# Tuning a nanobody against an acylphosphatase

The target is an acylphosphatase from Psychromonas, a small enzyme that hydrolyzes acyl phosphates. The binder is a 126-residue nanobody, numbered sequentially along its chain and not by an antibody scheme.

Target sequence: MEEQDIQYVYKAIVKGKVQGVGFRYFTSKQAKRFNVLGHAKNLQDGSVEVLMLAKKASLLSLIQWLENGPETAIVESFEGEFIDVTEIGDEKPSGFSCL

Starting nanobody: QVQLQESGGGLVAAGGSLRLSCAASGNTDRIYVTGWYRQAPGKERELVASILLDGRTSYADSVKGRFTISRDNAKNTVYLAMASLKPEDTAVYYCAAAIRYIGSRDSYSTSVYDYWGQGTQVTVSS

In silico complex, binder last:
């Protein structure tokens, strides 16, 4: 077993007043602070998809923050799951993007 | 491919205690929520207690102060310590595990549970 920590991939859907309120921007700032790679992507139904790749502790830190989000947003619900790395396609994120 | 095995059920007098165990095997590293449900005859299955990967716990009002959920990560086992048992606690207790978590502002909300154990009977005699 390698000595480095196992990387995890977590995909969440955040619902509420979360588009047009700086949610993706503030999420990207927190992700960089916690060393989380991935993206925050606006979806057509008004929700935001947050893809996260990090060590487990870093992931849990960002997830806890996402349950409330920034003051400019109203997070009504948060739903997410761990997924296999193969589900994020061929290109692993190198940073945290707003999409 | 997660398998859950409950143990620790049985017959106990009112006021007594039991500890249920839920041993998880298989691909357990994706489990975010483990919960205990119970179902009494003629009633719907209800959530009793749950524990998240980050350690947060939640309890049904009917068991707060009497039941404690805990987890041993080294054994991949979740426990339900039940104290001050009452006849109305009589039910089949099921362990359930979810890879998906649904949170809300107010409280720990019900997740879609992907895996279930076969259940263990708890009978509280008066």
């Amino acid at each position: 077993m390698e000595e480095q920590d196992i990387q995890y991939v977590y995909k969440a859907i955040v619902k509420g007043k979360v588009q047009g309120v700086g949610f993706r921007y503030f999420t990207s700032k927190q992700a960089k602070r916690f060393n989380v790679l991935g993206h925050a992507k606006n979806l057509q139904d008004g929700s935001v998809e947050v893809l996260m790749l990090a060590k487990k502790a870093s992931l849990l830190s960002l997830i806890q923050w996402l349950e409330n989000g920034p003051e400019t947003a109203i997070v009504e619900s948060f739903e997410g799951e761990f997924i296999d790395v193969t589900e994020i396609g061929d290109e692993k994120p190198s940073g945290f993007s707003c999409l | 491919q997660v398998q859950l095995q409950e143990s620790g059920g049985g017959l106990v007098a009112a006021g007594g205690s039991l500890r249920l165990s839920c041993a998880a095997s298989g691909n357990t590293d994706r489990i975010y929520v483990t919960g205990w449900y119970r179902q009494a005859p003629g009633k719907e299955r209800e959530l009793v207690a749950s524990i998240l990967l980050d350690g947060r716990t939640s309890y049904a009002d009917s068991v707060k102060g009497r039941f404690t959920i805990s987890r041993d990560n080294a054994k991949n086992t979740v426990y339900l310590a039940m104290a001050s048992l009452k006849p109305e606690d009589t039910a089949v207790y099921y362990c359930a595990a979810a890879i998906r978590y649904i949170g809300s502002r107010d409280s720990y909300s019900t997740s879609v549970y992907d895996y279930w154990g076969q259940g263990t009977q708890v009978t509280v005699s008066s």

The site on the target combines a helix, running through Lys56, Leu60, Ile63, Gln64 and Glu67, with a strand running from Ile74 to Phe82. Tyr8 and Tyr10 lie on another strand, and Ile83 and Asp84 in a loop. The nanobody approaches with all three of its binding loops, CDR1, CDR2 and CDR3.

Every structure and effect described here comes from a computer prediction of the interface, and none from a measurement.

## Mutant 1: Y101R

For the Y101R variant, predicted affinity falls relative to the starting design. Tyr101, in CDR3, rests against the target's Phe78 and makes a backbone hydrogen bond with Gly80. With arginine there, the nanobody cannot be placed reliably. A flexible, charged side chain is probably a poor substitute for a ring beside Phe78.

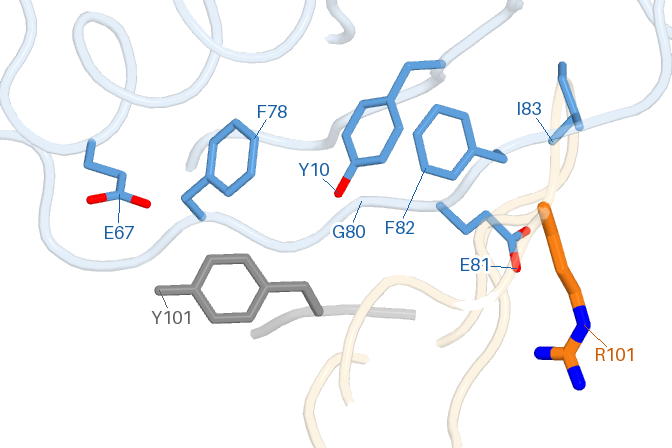
Y101R laid onto the earlier pose near Phe78 and Gly80, with the old side chain gray, the new one orange and target residues blue. Each close-up shows one of several predicted models, with close polar atoms joined by dashes; a bond that most other predictions lack is treated as absent in the text.

## Mutant 2: I99R and R100Y

The mutant carrying I99R and R100Y is expected to bind less avidly than the starting design. In CDR3, Ile99 only grazes the target's Gly80, Glu81 and Phe82, while Arg100 forms salt bridges with Glu79 and Glu81. The mutant's binding position is uncertain. Tyrosine cannot keep those salt bridges, which may explain the loss, but either change could be responsible.

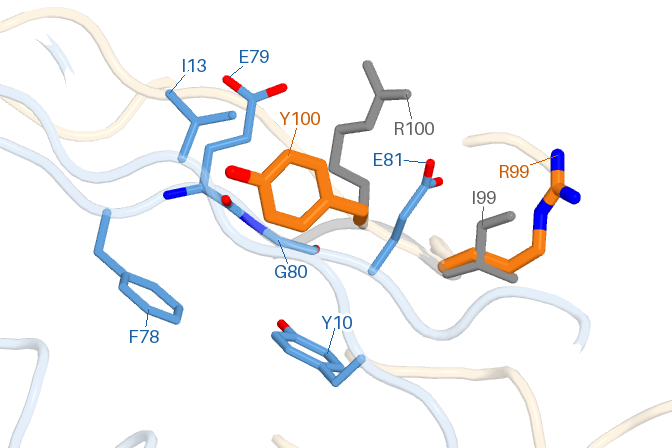
I99R and R100Y laid onto the earlier pose, near the target's Glu79, Gly80 and Glu81.

## Mutant 3: I99L

With I99L, the modelled complex is tighter than with the starting design. Leucine brushes the target's Gly80 and Glu81 as isoleucine did and loses the faint touch on Phe82, so its own contacts do not explain the gain. Farther along CDR3, Arg105 now leans on the target's Glu76, suggesting that the loop settles differently. I99L is carried forward.

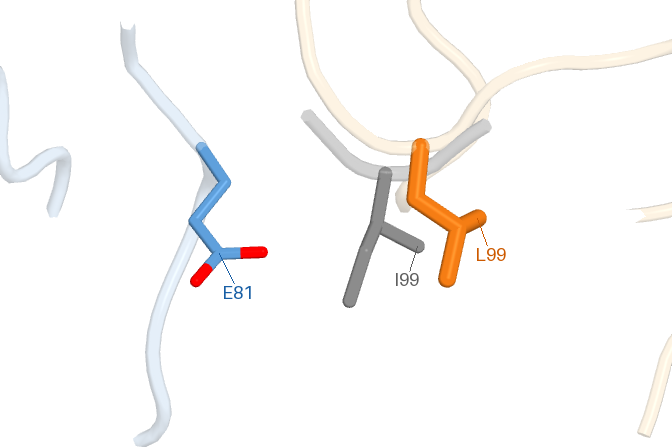
I99L beside the target's Glu81.

## Mutant 4: R56H

Predicted affinity after R56H stands far below that of the best design so far. Arg56, in CDR2, forms a salt bridge with Glu67 on the target's helix, and the histidine version finds no dependable binding position. Histidine is shorter and mostly uncharged at neutral pH, so it probably cannot do the same job.

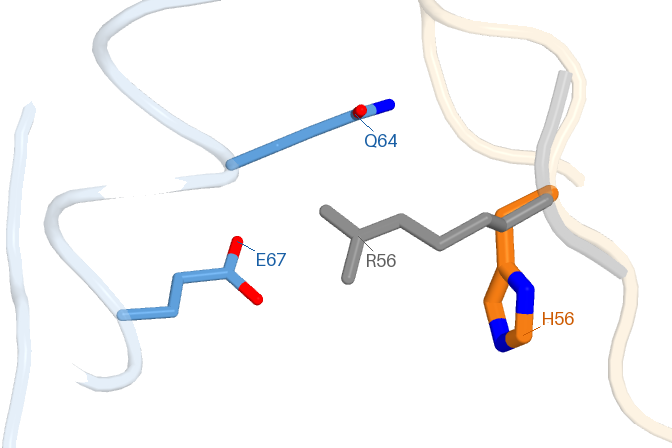
R56H laid onto the earlier pose, near the target's Gln64 and Glu67.

## Mutant 5: R105F

For the R105F variant, computed affinity drops sharply from the best design so far. Arg105, in CDR3, lies against the target's Ile74 and Glu76 and hydrogen bonds to Glu76 backbone to backbone. The model cannot settle on a complex with phenylalanine here. A nonpolar ring may be a poor neighbor for the acidic Glu76.

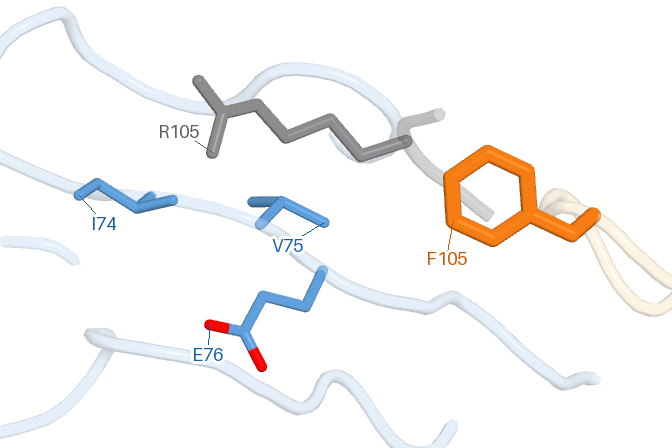
R105F laid onto the earlier pose, near the target's Ile74, Val75 and Glu76.

## Mutant 6: Y101L

The Y101L mutant is predicted to bind far less avidly than the best design so far. In that design, CDR3's Tyr101 touches and hydrogen bonds to the target's Glu67, in addition to meeting Phe78 and Gly80. Leucine leaves the docking in doubt. Since arginine also fares poorly, the position seems to need more than bulk or greasiness, perhaps tyrosine's pairing of ring and hydroxyl.

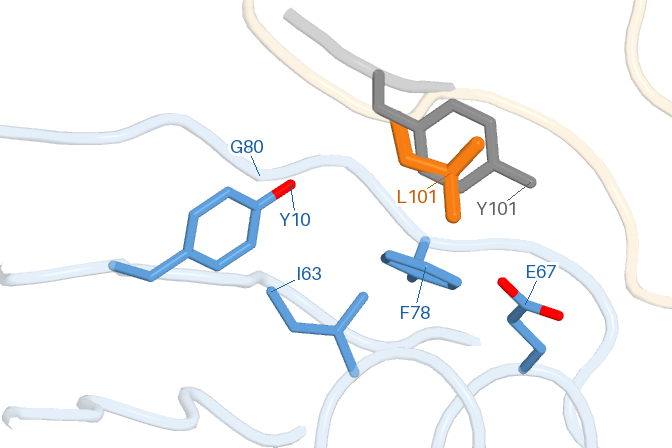
Y101L among the target's Ile63, Glu67, Phe78 and Gly80.

## Mutant 7: R105G

The complex bearing R105G is modelled as looser than with the best design so far. Its geometry is too uncertain to read contacts from. Glycine could in principle keep CDR3's backbone bond to the target's Glu76, but it has no side chain to lay against Ile74 and Glu76. Both replacements at 105 remove a positive charge beside an acid, a plausible shared cause.

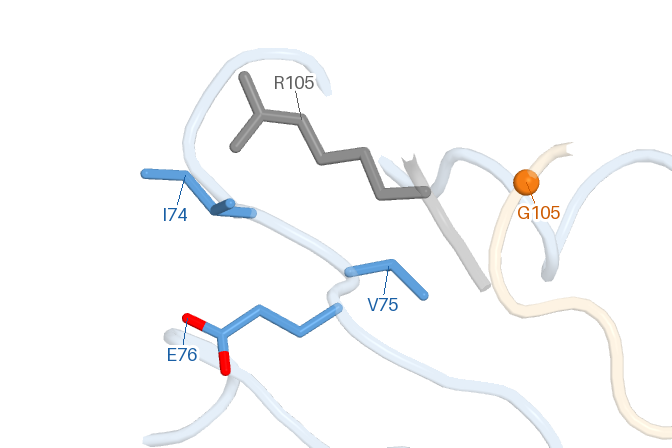
R105G beside the target's Ile74, Val75 and Glu76.

## Mutant 8: Y32F

Computed affinity after Y32F stands above that of the best design so far. Tyr32, in CDR1, nestles among the target's Tyr10, Leu60 and Phe82, and phenylalanine keeps these contacts while also reaching Ile63. Shedding the hydroxyl probably suits such a hydrophobic patch. The gain comes even though the nanobody's Asp54 loses its hydrogen bond to the target's Gln64. Y32F joins I99L in the design.

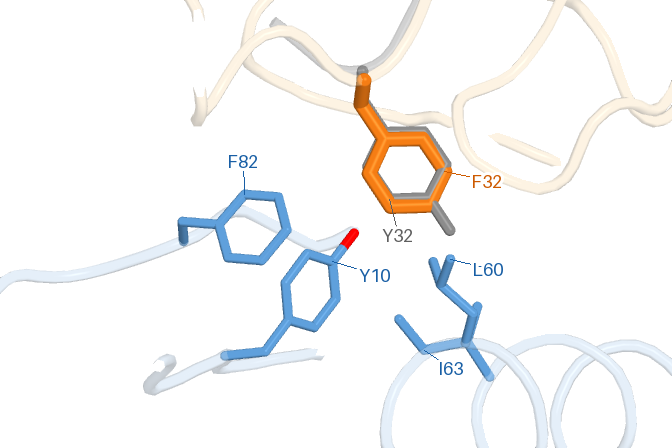
Y32F among the target's Tyr10, Leu60, Ile63 and Phe82.

## Mutant 9: L53E

For the L53E variant, predicted affinity falls steeply relative to the best design so far. Leu53, in CDR2, sits against the target's Lys56, Leu60 and Phe82. No trustworthy complex emerges with glutamate. Although it might in principle pair with Lys56, burying a charge against Leu60 and Phe82 probably costs too much.

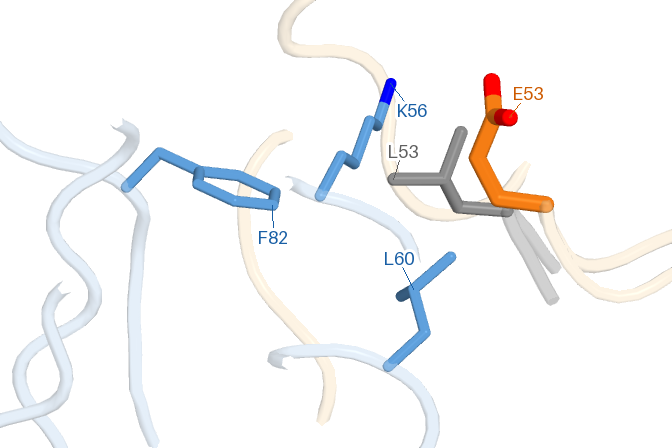
L53E beside the target's Lys56, Leu60 and Phe82.

## Mutant 10: D29I

The D29I mutant is expected to bind much less avidly than the best design so far. Asp29, in CDR1, makes only glancing contact with the target's Tyr8 and Lys56, yet with isoleucine the nanobody's placement becomes unclear. Such light contacts do not explain the loss. A branched, hydrophobic residue may disturb the shape of the loop.

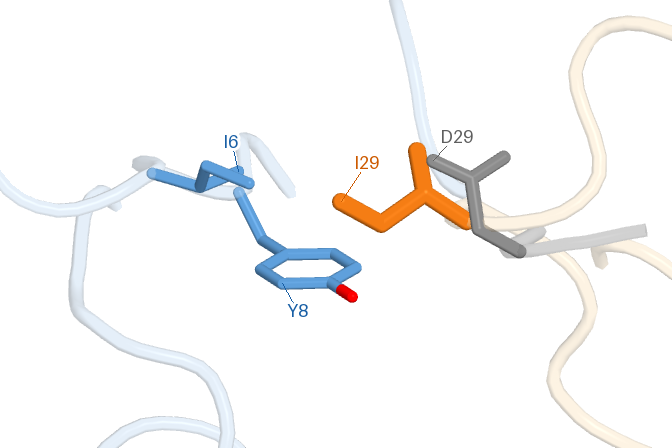
D29I near the target's Ile6 and Tyr8.

## Mutant 11: S58N and G103R

With S58N and G103R together, the predicted complex is far tighter than with the best design so far. Position 58, in CDR2, has no lasting contact with the target as either serine or asparagine. In CDR3, Arg103 keeps the backbone hydrogen bond that glycine made to the target's Phe78 and adds a salt bridge with Glu67. The nanobody's Tyr101 also gains contact with the target's Ile63.

The new charge pair is a plausible contributor, but neither change is tested alone, so the credit belongs to the two together. Both are carried forward.

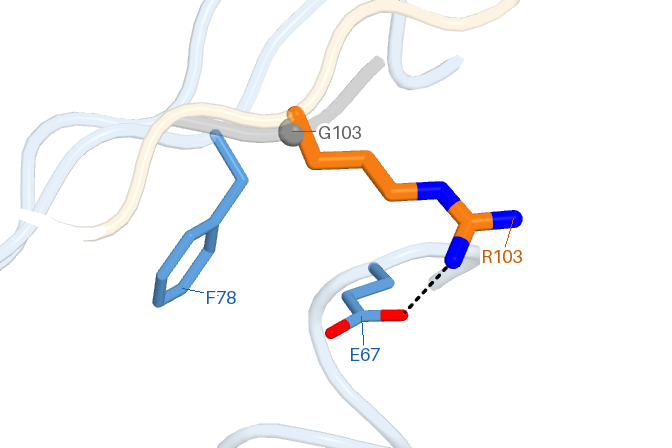
G103R beside the target's Glu67 and Phe78.

## Mutant 12: I102F

Predicted affinity after I102F stands about level with that of the best design so far. Ile102, in CDR3, lies against the target's Glu79, and phenylalanine spreads onto Ser77 as well. Covering more of these polar residues with a nonpolar ring apparently adds little. Isoleucine stays.

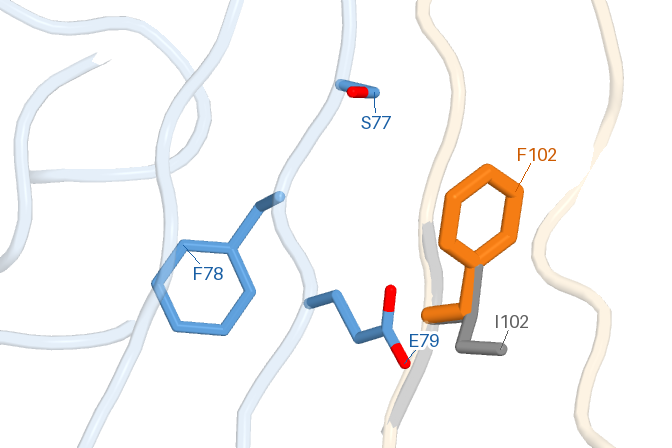
I102F beside the target's Ser77, Phe78 and Glu79.

## Mutant 13: R103Y

For the R103Y variant, computed affinity falls relative to the best design so far. Tyrosine keeps CDR3's backbone bond to the target's Phe78 and rests against both Phe78 and Glu67, but the salt bridge with Glu67 is gone. The extra ring contact seems not to make up for losing a positive charge near this acid.

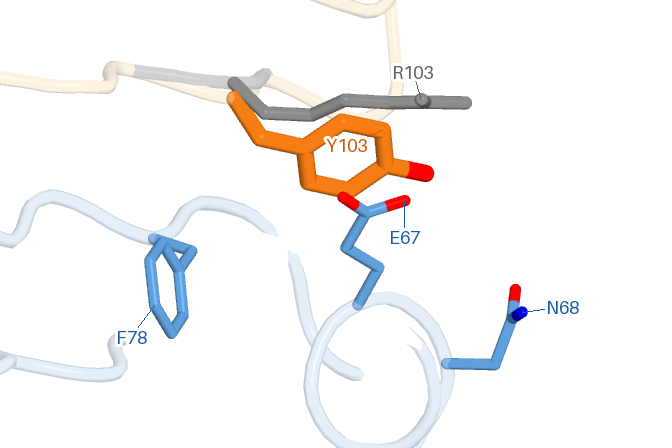
R103Y near the target's Glu67, Asn68 and Phe78.

## Mutant 14: R30M and L53T

The mutant carrying R30M and L53T is predicted to bind less avidly than the best design so far. In CDR1, Arg30 lies along the target's Phe82, Ile83 and Asp84 and forms a salt bridge with Asp84, whereas methionine touches only Phe82. In CDR2, Thr53 still meets the target's Lys56 and Leu60 and adds a hydrogen bond to Lys56, but lacks leucine's contact with Phe82. Both changes give something up, so the loss cannot be assigned to either alone.

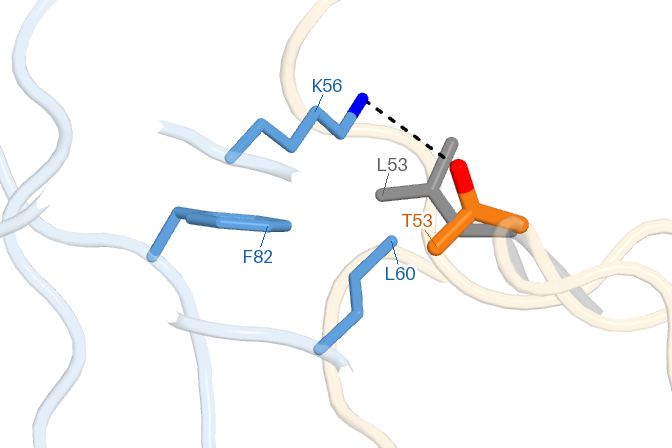
L53T beside the target's Lys56, Leu60 and Phe82.

## Mutant 15: R56K

The complex bearing R56K is modelled as far looser than with the best design so far. Lysine preserves CDR2's salt bridge with the target's Glu67 but loses arginine's contact with Gln64. Elsewhere, the nanobody's Asp54 slips off Leu60 and its Tyr101 off Ile63, while its Asp29 gains contact with Tyr8 and its Arg103 hydrogen bonds to the backbone of Glu67.

Charge alone appears insufficient here. Arginine's reach and broad, flat tip may help seat the nanobody against the helix.

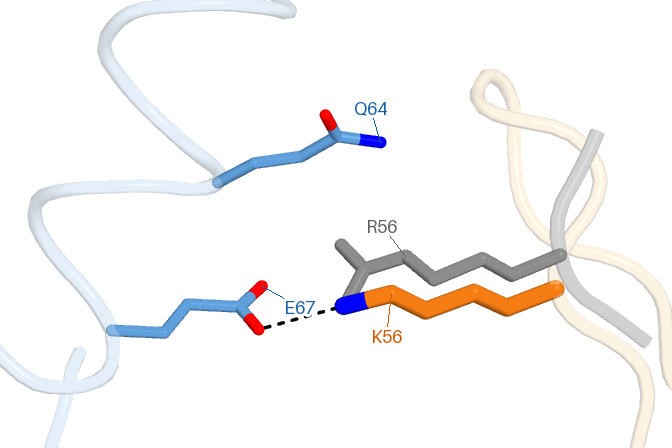
R56K beside the target's Gln64 and Glu67.

## Mutant 16: D29S

Computed affinity after D29S stands roughly level with that of the best design so far. Aspartate and serine at this CDR1 position both just skim the target's Tyr8 and Phe82. The negative charge therefore seems dispensable, and the contrast with isoleucine suggests that being small and polar matters more. Aspartate is retained.

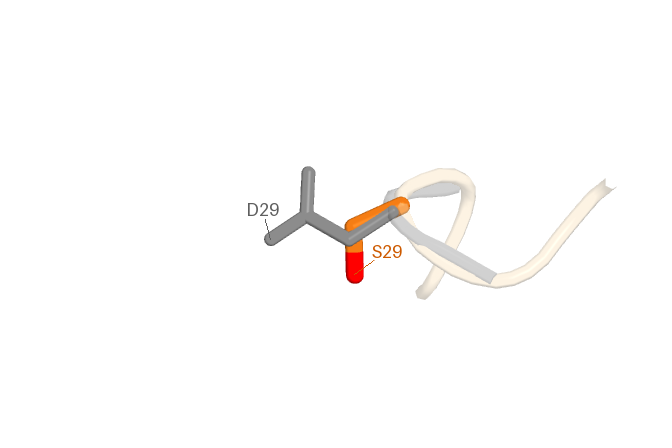
D29S, with no target residue close enough to be drawn.

## Mutant 17: R103K

For the R103K variant, predicted affinity stays about level with the best design so far. Lysine keeps CDR3's backbone bond to the target's Phe78 and lies against Glu67, though without a salt bridge. Given that tyrosine does worse, a long, positive side chain near Glu67 may matter more than the exact pairing. Arginine stays.

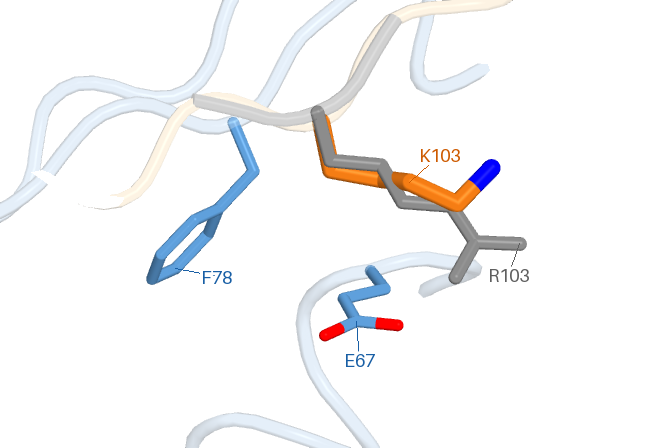
R103K beside the target's Glu67 and Phe78.

## Mutant 18: R56N

The R56N mutant is expected to bind far less avidly than the best design so far. The model cannot position it with any certainty. Asparagine is short and neutral, so it is unlikely to reproduce the way CDR2's Arg56 lies against the target's Gln64 and pairs with Glu67. Like histidine and lysine, it points to a need for arginine itself.

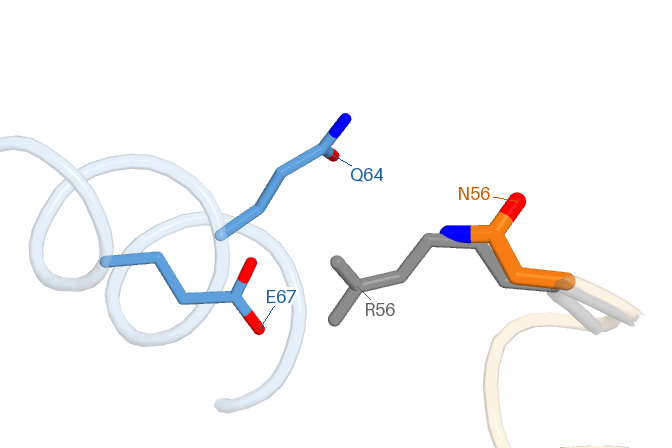
R56N near the target's Gln64 and Glu67.

## What this target wants from a binder

The best design overall is mutant 11, which carries Y32F, S58N, I99L and G103R. It is predicted to bind far more tightly than the starting nanobody, and its interface is modelled with confidence.

Final nanobody: QVQLQESGGGLVAAGGSLRLSCAASGNTDRIFVTGWYRQAPGKERELVASILLDGRTNYADSVKGRFTISRDNAKNTVYLAMASLKPEDTAVYYCAAALRYIRSRDSYSTSVYDYWGQGTQVTVSS

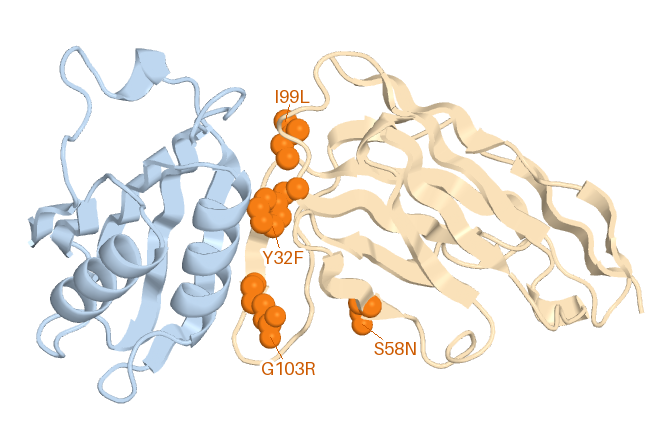
The final complex, with the target pale blue, the nanobody pale orange and the side chains that differ from the start as orange spheres.

The predictions favor nonpolar side chains on the target's hydrophobic patch of Tyr10, Leu60, Ile63 and Phe82. The nanobody covers it with Phe32 and Leu53. Its Tyr101 spans helix and strand, touching Ile63 and Phe78 and hydrogen bonding to Glu67, and neither leucine nor arginine can stand in for it. CDR3 also fastens to the strand through backbone hydrogen bonds from positions 101, 103 and 105 to the target's Gly80, Phe78 and Glu76, with leucine preferred to isoleucine at nearby position 99.

Around that core, the predictions favor positive side chains facing the target's acids. Glu67 draws two of them: position 56 wants arginine specifically, while 103 accepts arginine or lysine. The nanobody's Arg105 pairs with Glu76. Its Arg100 and Arg30 pair with Glu79 and Asp84, though their individual worth is less certain because each is only changed alongside another residue.

There is some freedom at nanobody position 102, which takes isoleucine or phenylalanine, and at 29, which takes aspartate or serine. The predictions argue against a branched hydrophobic residue at 29, an acid at 53, a neutral side chain at 103 or 105, and any of the tested substitutes for Arg56 or Tyr101.